The target is ABC-three component system middle component 6 from Acinetobacter, possibly a single domain of it: MLILTERNPETSLYYLGSEILKILSEQDGDLYLSEIYKLISKKNIIGLNRVILSLDWLFMIGLVEESEQGKITLCT

The starting binder was a 120-residue nanobody: QVKLQQSGGGLVQPGGSLRLSCAASESIPFPPSEGWYRQAPGNQRELVATIPRNGKPHYADSVKGRFTISRDNAKNTVYLQMNNLEPGDTAVYYCNLIALDISLDLLGYWGQGTQVTVSS

Co-folded model of the target and the binder:
């Protein structure tokens, strides 16, 4: 994913990325995208596309990976 | 407080090569990733390459096969080797280090930027 917005996308990605990592850490395991979206939506007004973009960024920087079952897992 | 010091930019002819360096002032515990971004005038900043601690480097499609990112852990330095440069590679290049703190908050550190100019 490229950072292509005129807003400060690094700030938004950092915040949303941190929230995703905390969710993964707290849930003691791997989560599907739908589960991550459901949990993050409890605290944030956010569309699914933004969550997908943040996850793509986390994949590219090596903080998450996809498990064999298609779940998303923390790589820290 | 981490400082990132960049070096290695400049003016080069098309087809030429440059190597960018980015030295961190100290080792950061649990650094998850380092990378290079670039911004041409009138454009948004775009990802060029990342080198995650425990994975393979990722490259933008426009630079695959021409650019190589690497890391020297002993020197706390990340490099970007840029070969076969094109005028479209002209931009200010920024190195970036992304770290996690103990609370899983992402922290970003940026270098000062270095101009790369590929003149036709």
């Amino acid at each position: 994913m490229l950072i292509l917005t005129e807003r400060n996308p690094e700030t938004s990605l950092y915040y949303l990325g941190s929230e995703i990592l905390k969710i993964l850490s707290e849930q003691d395991g791997d989560l599907y995208l739908s589960e991550i979206y459901k949990l993050i939506s409890k605290k944030n007004i956010i569309g699914l596309n933004r969550v997908i973009l943040s996850l793509d960024w986390l994949f590219m920087i090596g903080l998450v990976e996809e498990s064999e079952q298609g779940k998303i897992t923390l790589c820290t | 407080q981490v400082k990132l010091q960049q070096s290695g930019g400049g003016l080069v002819q098309p087809g030429g090569s440059l190597r960018l360096s980015c030295a961190a002032s100290e080792s950061i515990p649990f650094p998850p990733s380092e990378g290079w971004y670039r911004q041409a005038p009138g454009n948004q900043r775009e990802l060029v390459a990342t080198i995650p601690r425990n994975g393979k480097p990722h490259y933008a499609d426009s630079v695959k096969g021409r650019f190589t990112i690497s890391r020297d852990n002993a020197k706390n330095t990340v490099y970007l080797q840029m070969n076969n440069l094109e005028p479209g590679d002209t931009a200010v290049y920024y190195c970036n280090l992304i770290a996690l703190d103990i609370s899983l908050d992402l922290l970003g550190y940026w270098g000062q930027g270095t101009q790369v100019t590929v003149s036709s």

The site was largely helical. On one side, the nanobody's CDR3 loop lay against the target's Y14, G17, S18, L21, K22 and W57. On the other, CDR1, CDR2 and part of the framework met the target's stretch from M60 to L63, while further framework residues reached its I3 and T5. Numbering runs sequentially along each chain and follows no antibody scheme.

All structures and binding effects described here were predicted, and none was measured. Each round made one or two substitutions in the template, meaning the best design up to that point.

Round 1 tried L106->F in CDR3. The leucine sat among the target's Y14, G17, L21 and W57, and its backbone made a hydrogen bond to S18. The variant scored below the template and could not be placed on the target with confidence. A glycine leaves a hollow on a helix surface, and the one at the target's G17 may suit a branched leucine better than a wide, flat ring.

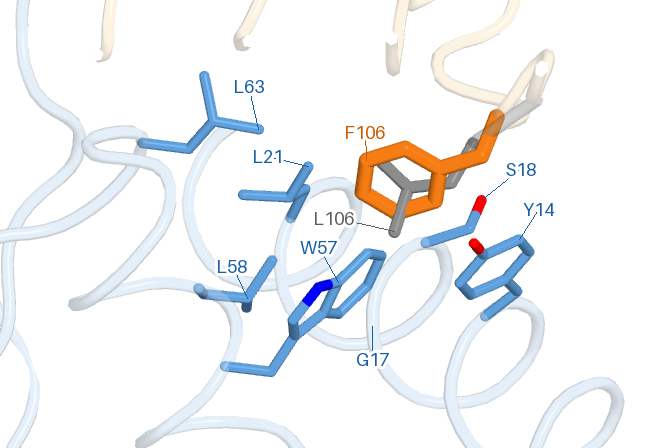
L106->F beside the target's Y14, G17, L21 and W57, with the old side chain in gray, the new one in orange and target residues in blue. The close-ups each come from a single predicted structure, whose polar contacts are dashed; the text follows the consensus of the predictions, so the two can differ.

Round 2 stayed in CDR3 with L104->P, replacing a leucine that rested against the target's K22. It too scored below the template, with no dependable pose. Proline restricts the backbone and has less reach than leucine, and either could have disturbed the loop's fit.

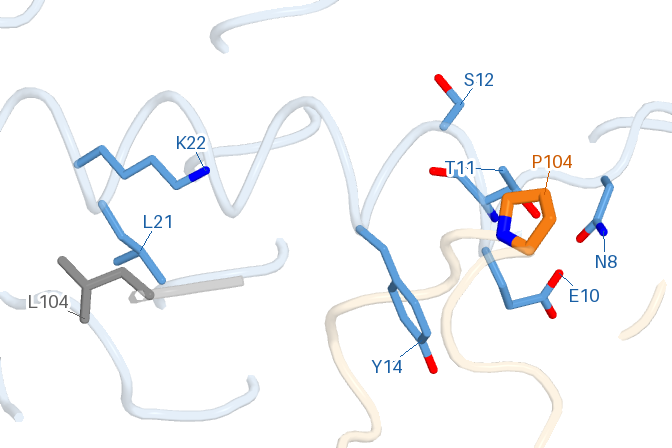
L104->P overlaid on the template's pose, with the target's Y14, L21 and K22.

In round 3, L100->F changed a CDR3 leucine that leaned on the target's L21. The score fell below the template's, and the binding mode became uncertain. Both side chains are hydrophobic, so the difficulty probably lay in size or shape.

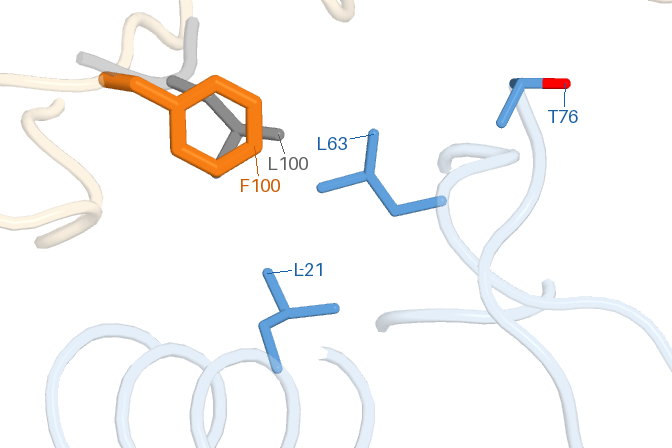
L100->F near the target's L21, L63 and T76.

Round 4 paired L100->R with L104->I, at the leucines touching the target's L21 and K22 respectively. Together they scored far below the template and gave no reliable complex. Arginine brings charge to a hydrophobic contact, and isoleucine branches closer to the backbone than leucine does. Either or both could have been responsible.

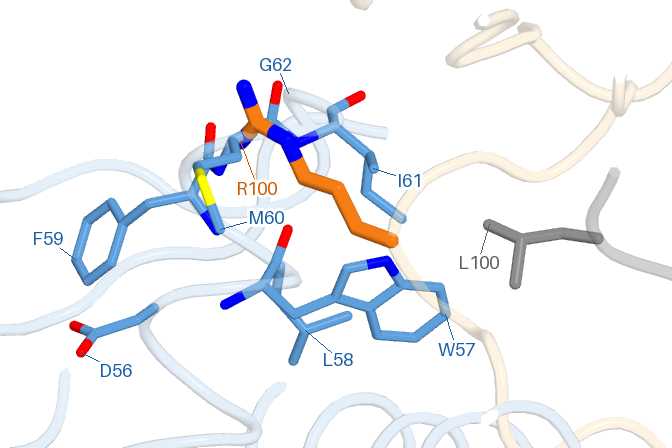
L100->R overlaid on the template's pose, with target residues D56 to G62.

Round 5 made N96->W at the base of CDR3, where the asparagine formed a hydrogen bond with the target's Y14. This scored far below the template, leaving the pose unresolved. Tryptophan probably could not reproduce that bond and may have crowded the tyrosine as well.

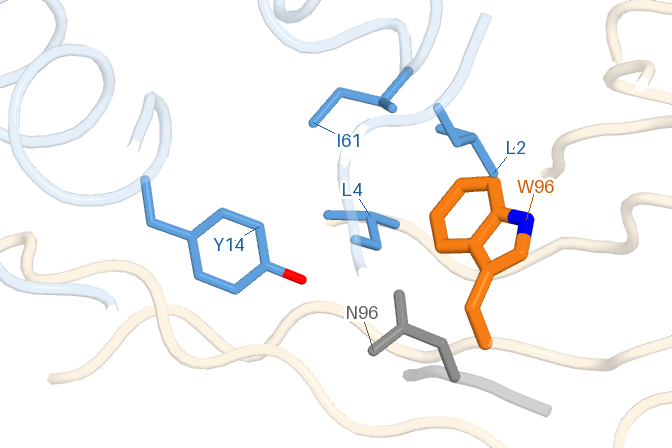
N96->W with the target's L2, L4, Y14 and I61.

Round 6 moved to CDR1 with S33->V. The serine lay against the target's I61 and made a hydrogen bond to its backbone. Valine scored below the template, and no convincing pose emerged. It has no hydroxyl to offer a backbone partner, and its extra bulk may have been awkward so close to the target.

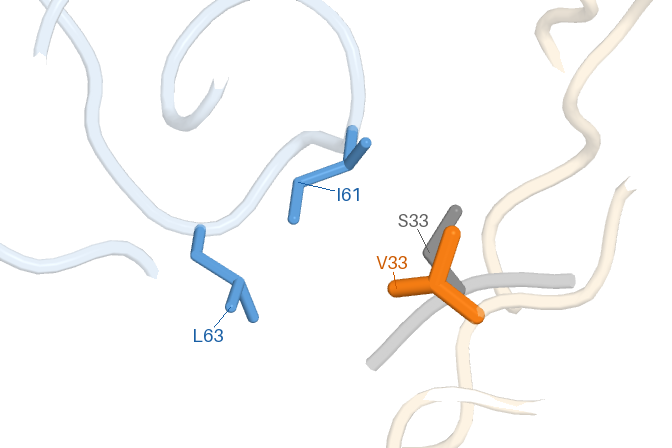
S33->V next to the target's I61 and L63.

Round 7 combined S103->Y and L106->Y in CDR3. The serine only grazed the target's K22, whereas the leucine filled the patch around G17. The pair scored far below the template, without a trustworthy placement. Trouble with a ring at 106 would agree with round 1, although the tyrosine at 103 may have contributed.

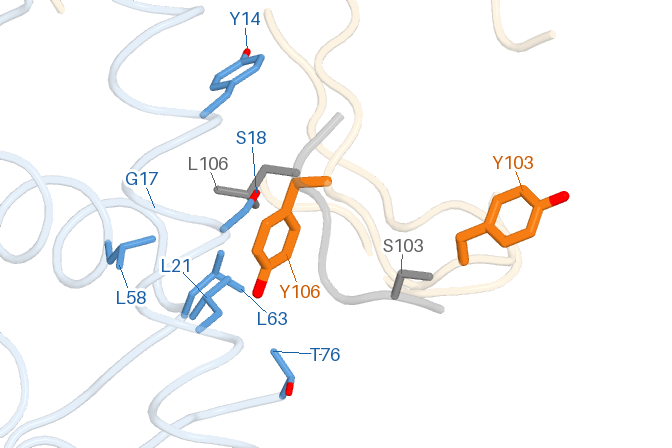
S103->Y and L106->Y overlaid on the template's pose, with the target's Y14, G17, S18 and L21.

Round 8 tested L100->T with S103->G, shortening the CDR3 residues that lay on the target's L21 and brushed its K22. The result scored far below the template, and its position on the target was unclear. Threonine offers less hydrophobic surface and glycine can loosen a loop, but their effects could not be separated.

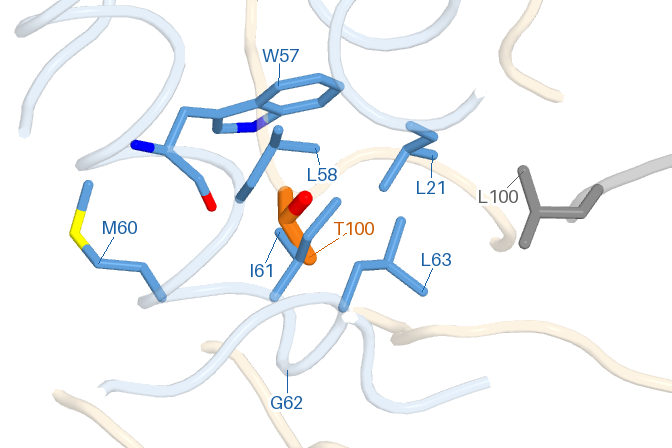
L100->T overlaid on the template's pose, with the target's L21, W57, I61 and L63.

In round 9, R53->W replaced a CDR2 arginine that had no consistent contact with the target. The variant scored far below the template and lacked a well-defined pose. The contacts do not explain this, though an effect on loop shape or charge is possible.

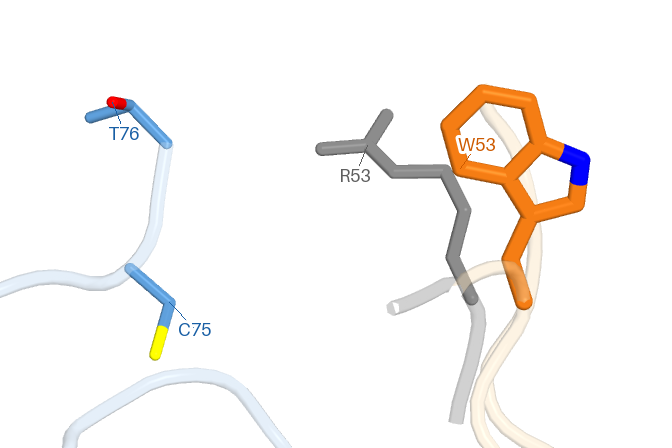
R53->W near the target's C75 and T76.

Round 10 made I98->V, removing one methyl group from a CDR3 residue that pressed on the target's W57 and I61. It scored above the template and took its place. The valine kept the contact with W57 and now met Y14 instead of I61. The smaller side chain may have let the loop settle more comfortably against those aromatic rings.

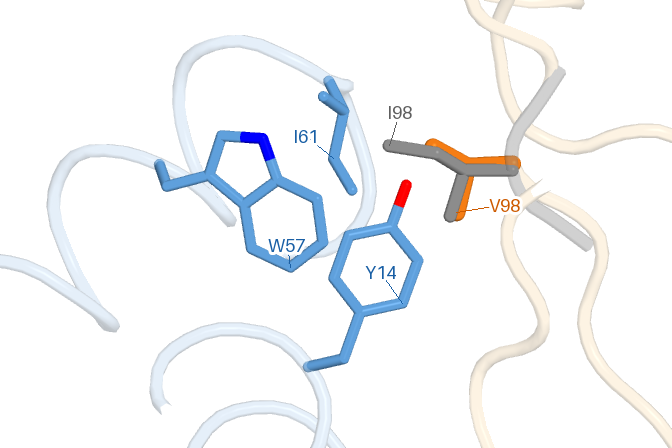
I98->V among the target's Y14, W57 and I61.

Round 11 tried G108->S at a CDR3 glycine in faint contact with the target's Y14. Its score landed far below the template's, with no credible pose. Glycine can adopt backbone angles that other residues resist and fits where they cannot, so the loop may have depended on that freedom.

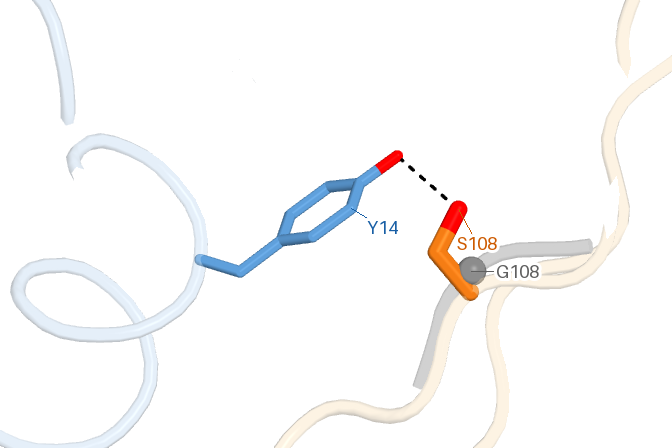
G108->S beside the target's Y14.

Round 12 made D105->N in CDR3, where the aspartate formed a salt bridge with the target's K22. The asparagine version scored above the template and was carried forward. It held on to K22 through a neutral hydrogen bond. An exposed salt bridge often gains little over contact with water, and an amide may cost less to draw into the interface.

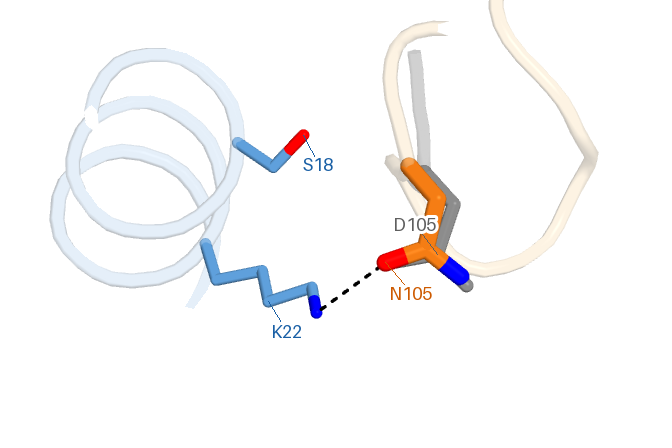
D105->N with the target's S18 and K22.

In round 13, S103->Q lengthened the CDR3 serine that skimmed the target's K22. It scored about level with the template, which was retained. Glutamine made equally little contact with the lysine, suggesting a peripheral position. Elsewhere, the binder's Y37, Q44 and R45 gained contacts with the target's I3 and L4, while its L47 lost touch with the target's M60.

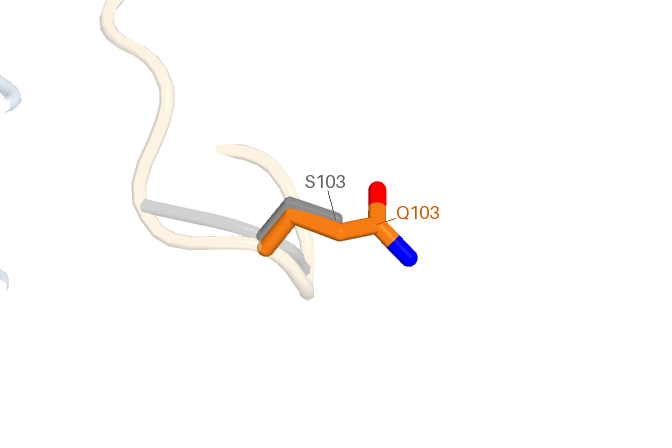
S103->Q, with no target residue close enough to be drawn.

Round 14 returned to the CDR3 leucine lying on the target's K22, this time with L104->V. The variant scored below the template. Valine touched both L21 and K22 of the target, and the binder's S33, T50 and P52 gained contacts around the target's I61 and G62, while the binder's W110 came away from the target's E10. These contacts do not readily explain the drop. Like proline, though, valine is shorter than leucine, so reach may matter here.

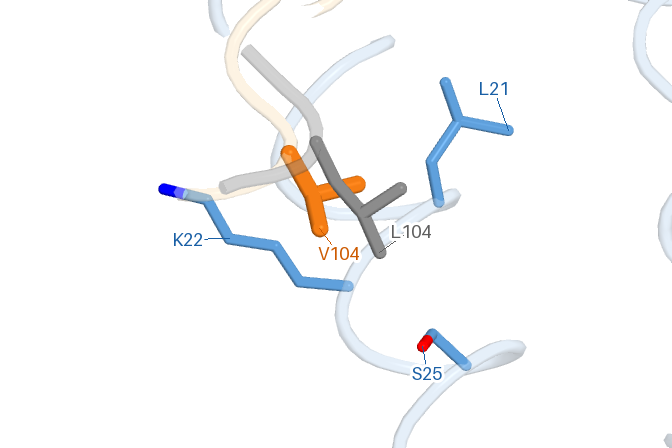
L104->V against the target's L21, K22 and S25.

Round 15 tested N54->F at a CDR2 asparagine with no lasting target contact. Phenylalanine scored below the template. The ring only brushed the target's T76, so it probably added hydrophobic surface without burying much of it. The framework picked up contacts at the target's N-terminus, but the binder's P52 and W110 lost theirs with the target's I61 and E10.

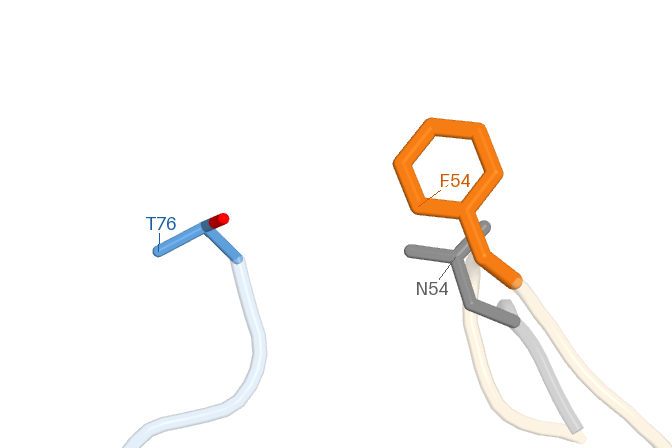
N54->F near the target's T76.

Round 16 enlarged two CDR3 residues with V98->L and L106->W. The valine lay on the target's Y14 and W57, and the leucine occupied the adjoining patch at G17 and L21. This combination scored far below the template and could not be positioned reliably. Overfilling is a plausible cause, given rounds 1 and 10, but neither substitution was tested alone.

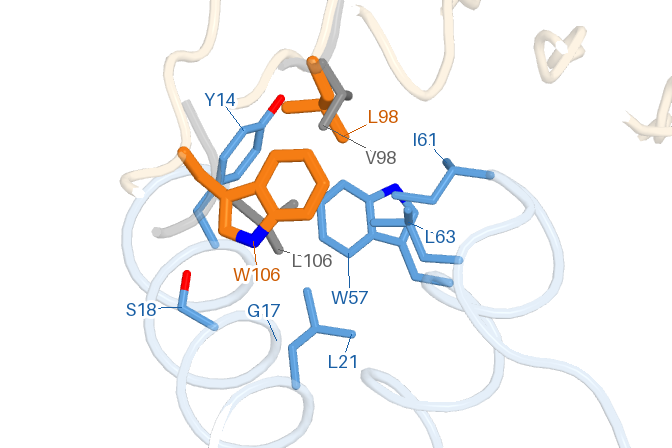
V98->L and L106->W overlaid on the template's pose, with the target's Y14, G17, L21 and W57.

Round 17 joined H58->Y in CDR2 with L107->W in CDR3. The histidine rested on the target's M60, and the leucine just reached its Y14. The pair scored roughly even with the template and was not kept. Each new residue made much the same contact as its predecessor, and the framework gained contacts with the target's I3 and L4. Both positions seemed to have room for a larger ring, unless opposing effects cancelled.

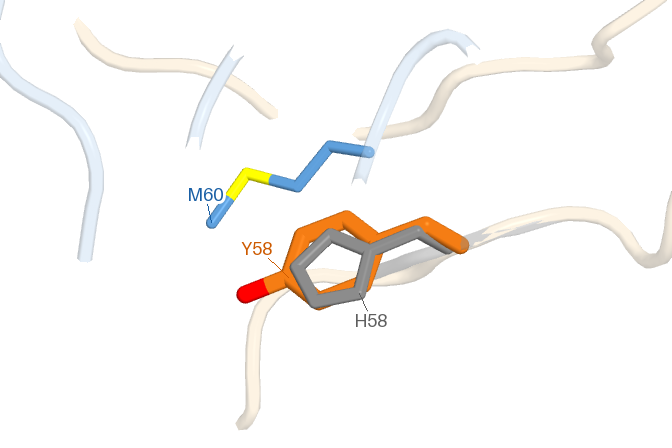
H58->Y beside the target's M60.

Round 18 brought together P52->I in CDR2 and L107->Y in CDR3. In this template the proline lay against the target's I61, and the leucine was still at the fringe of its Y14. The variant scored above the template, and both substitutions were adopted. Isoleucine stayed on I61, while tyrosine remained only lightly in touch with Y14. The binder's L100 gained the target's L63, and its Y37 and T50 lost hydrogen bonds to the target's W57 and M60 backbone, respectively. Better hydrophobic packing may have outweighed those losses, but neither substitution can be credited alone.

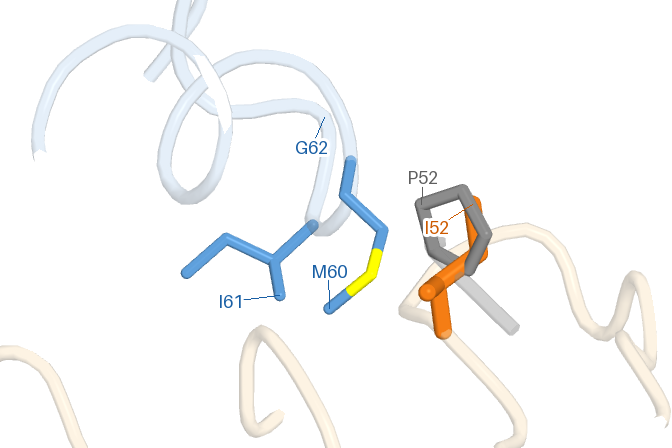
P52->I with the target's M60, I61 and G62.

Round 19 made T50->W in CDR2, at a threonine that no longer had a regular contact with the target. Tryptophan scored above the template and was kept. It restored a hydrogen bond to the backbone of the target's M60 and also packed against that residue. An indole can donate a hydrogen bond while offering a broad face to a methionine, which probably explains the gain.

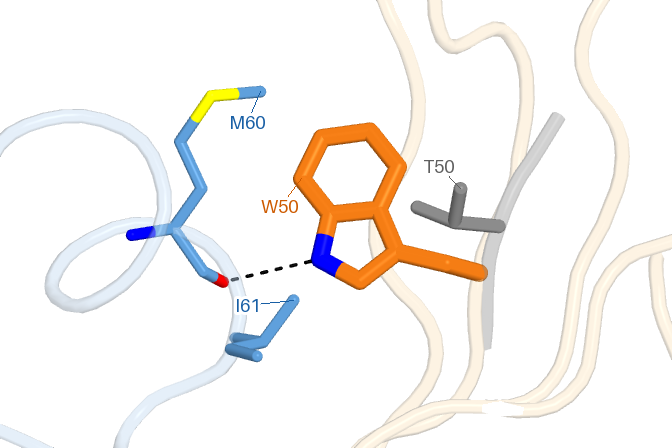
T50->W next to the target's M60 and I61.

That variant was the best design overall, scoring far above the start with a confidently predicted interface. It carried T50->W, P52->I, I98->V, D105->N and L107->Y: QVKLQQSGGGLVQPGGSLRLSCAASESIPFPPSEGWYRQAPGNQRELVAWIIRNGKPHYADSVKGRFTISRDNAKNTVYLQMNNLEPGDTAVYYCNLVALDISLNLYGYWGQGTQVTVSS

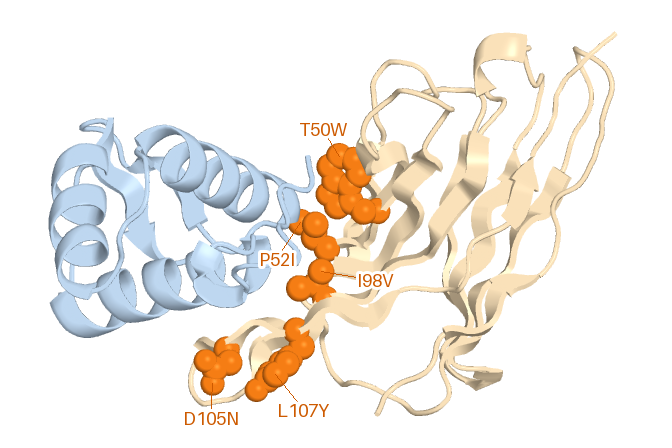
The final complex, with the target in pale blue, the binder in pale orange and the side chains that differ from the start as orange spheres.

For this target, the predictions favor a closely fitted, mostly aliphatic CDR3. The binder's L106 sat at its center, on the target's Y14, G17, L21 and W57, with a backbone hydrogen bond to S18. Valine was preferred to isoleucine at 98, against the target's Y14 and W57. Leucine remained the choice at 100, ending up on the target's L63 and T76, and at 104, on its L21 and K22. The polar contacts favored asparagines at 96 and 105, hydrogen-bonded to the target's Y14 and K22 respectively.

Around the target's M60 and I61, the predictions favor more hydrophobic bulk in CDR2. Tryptophan at 50 supplied both packing and a hydrogen bond, and isoleucine at 52 lay on I61, although it was only tested as part of a pair. The binder's P32, S33 and L47 completed this side, with serine preferred to valine at 33.

The predictions argue against aromatic rings at binder positions 96, 100 and 106, shorter side chains at 104, and serine in place of G108. Large hydrophobic residues at 53 and 54 also fared poorly, despite the original residues' lack of steady contacts. Added bulk was most clearly favored where it had a target surface to cover and a hydrogen bond to make.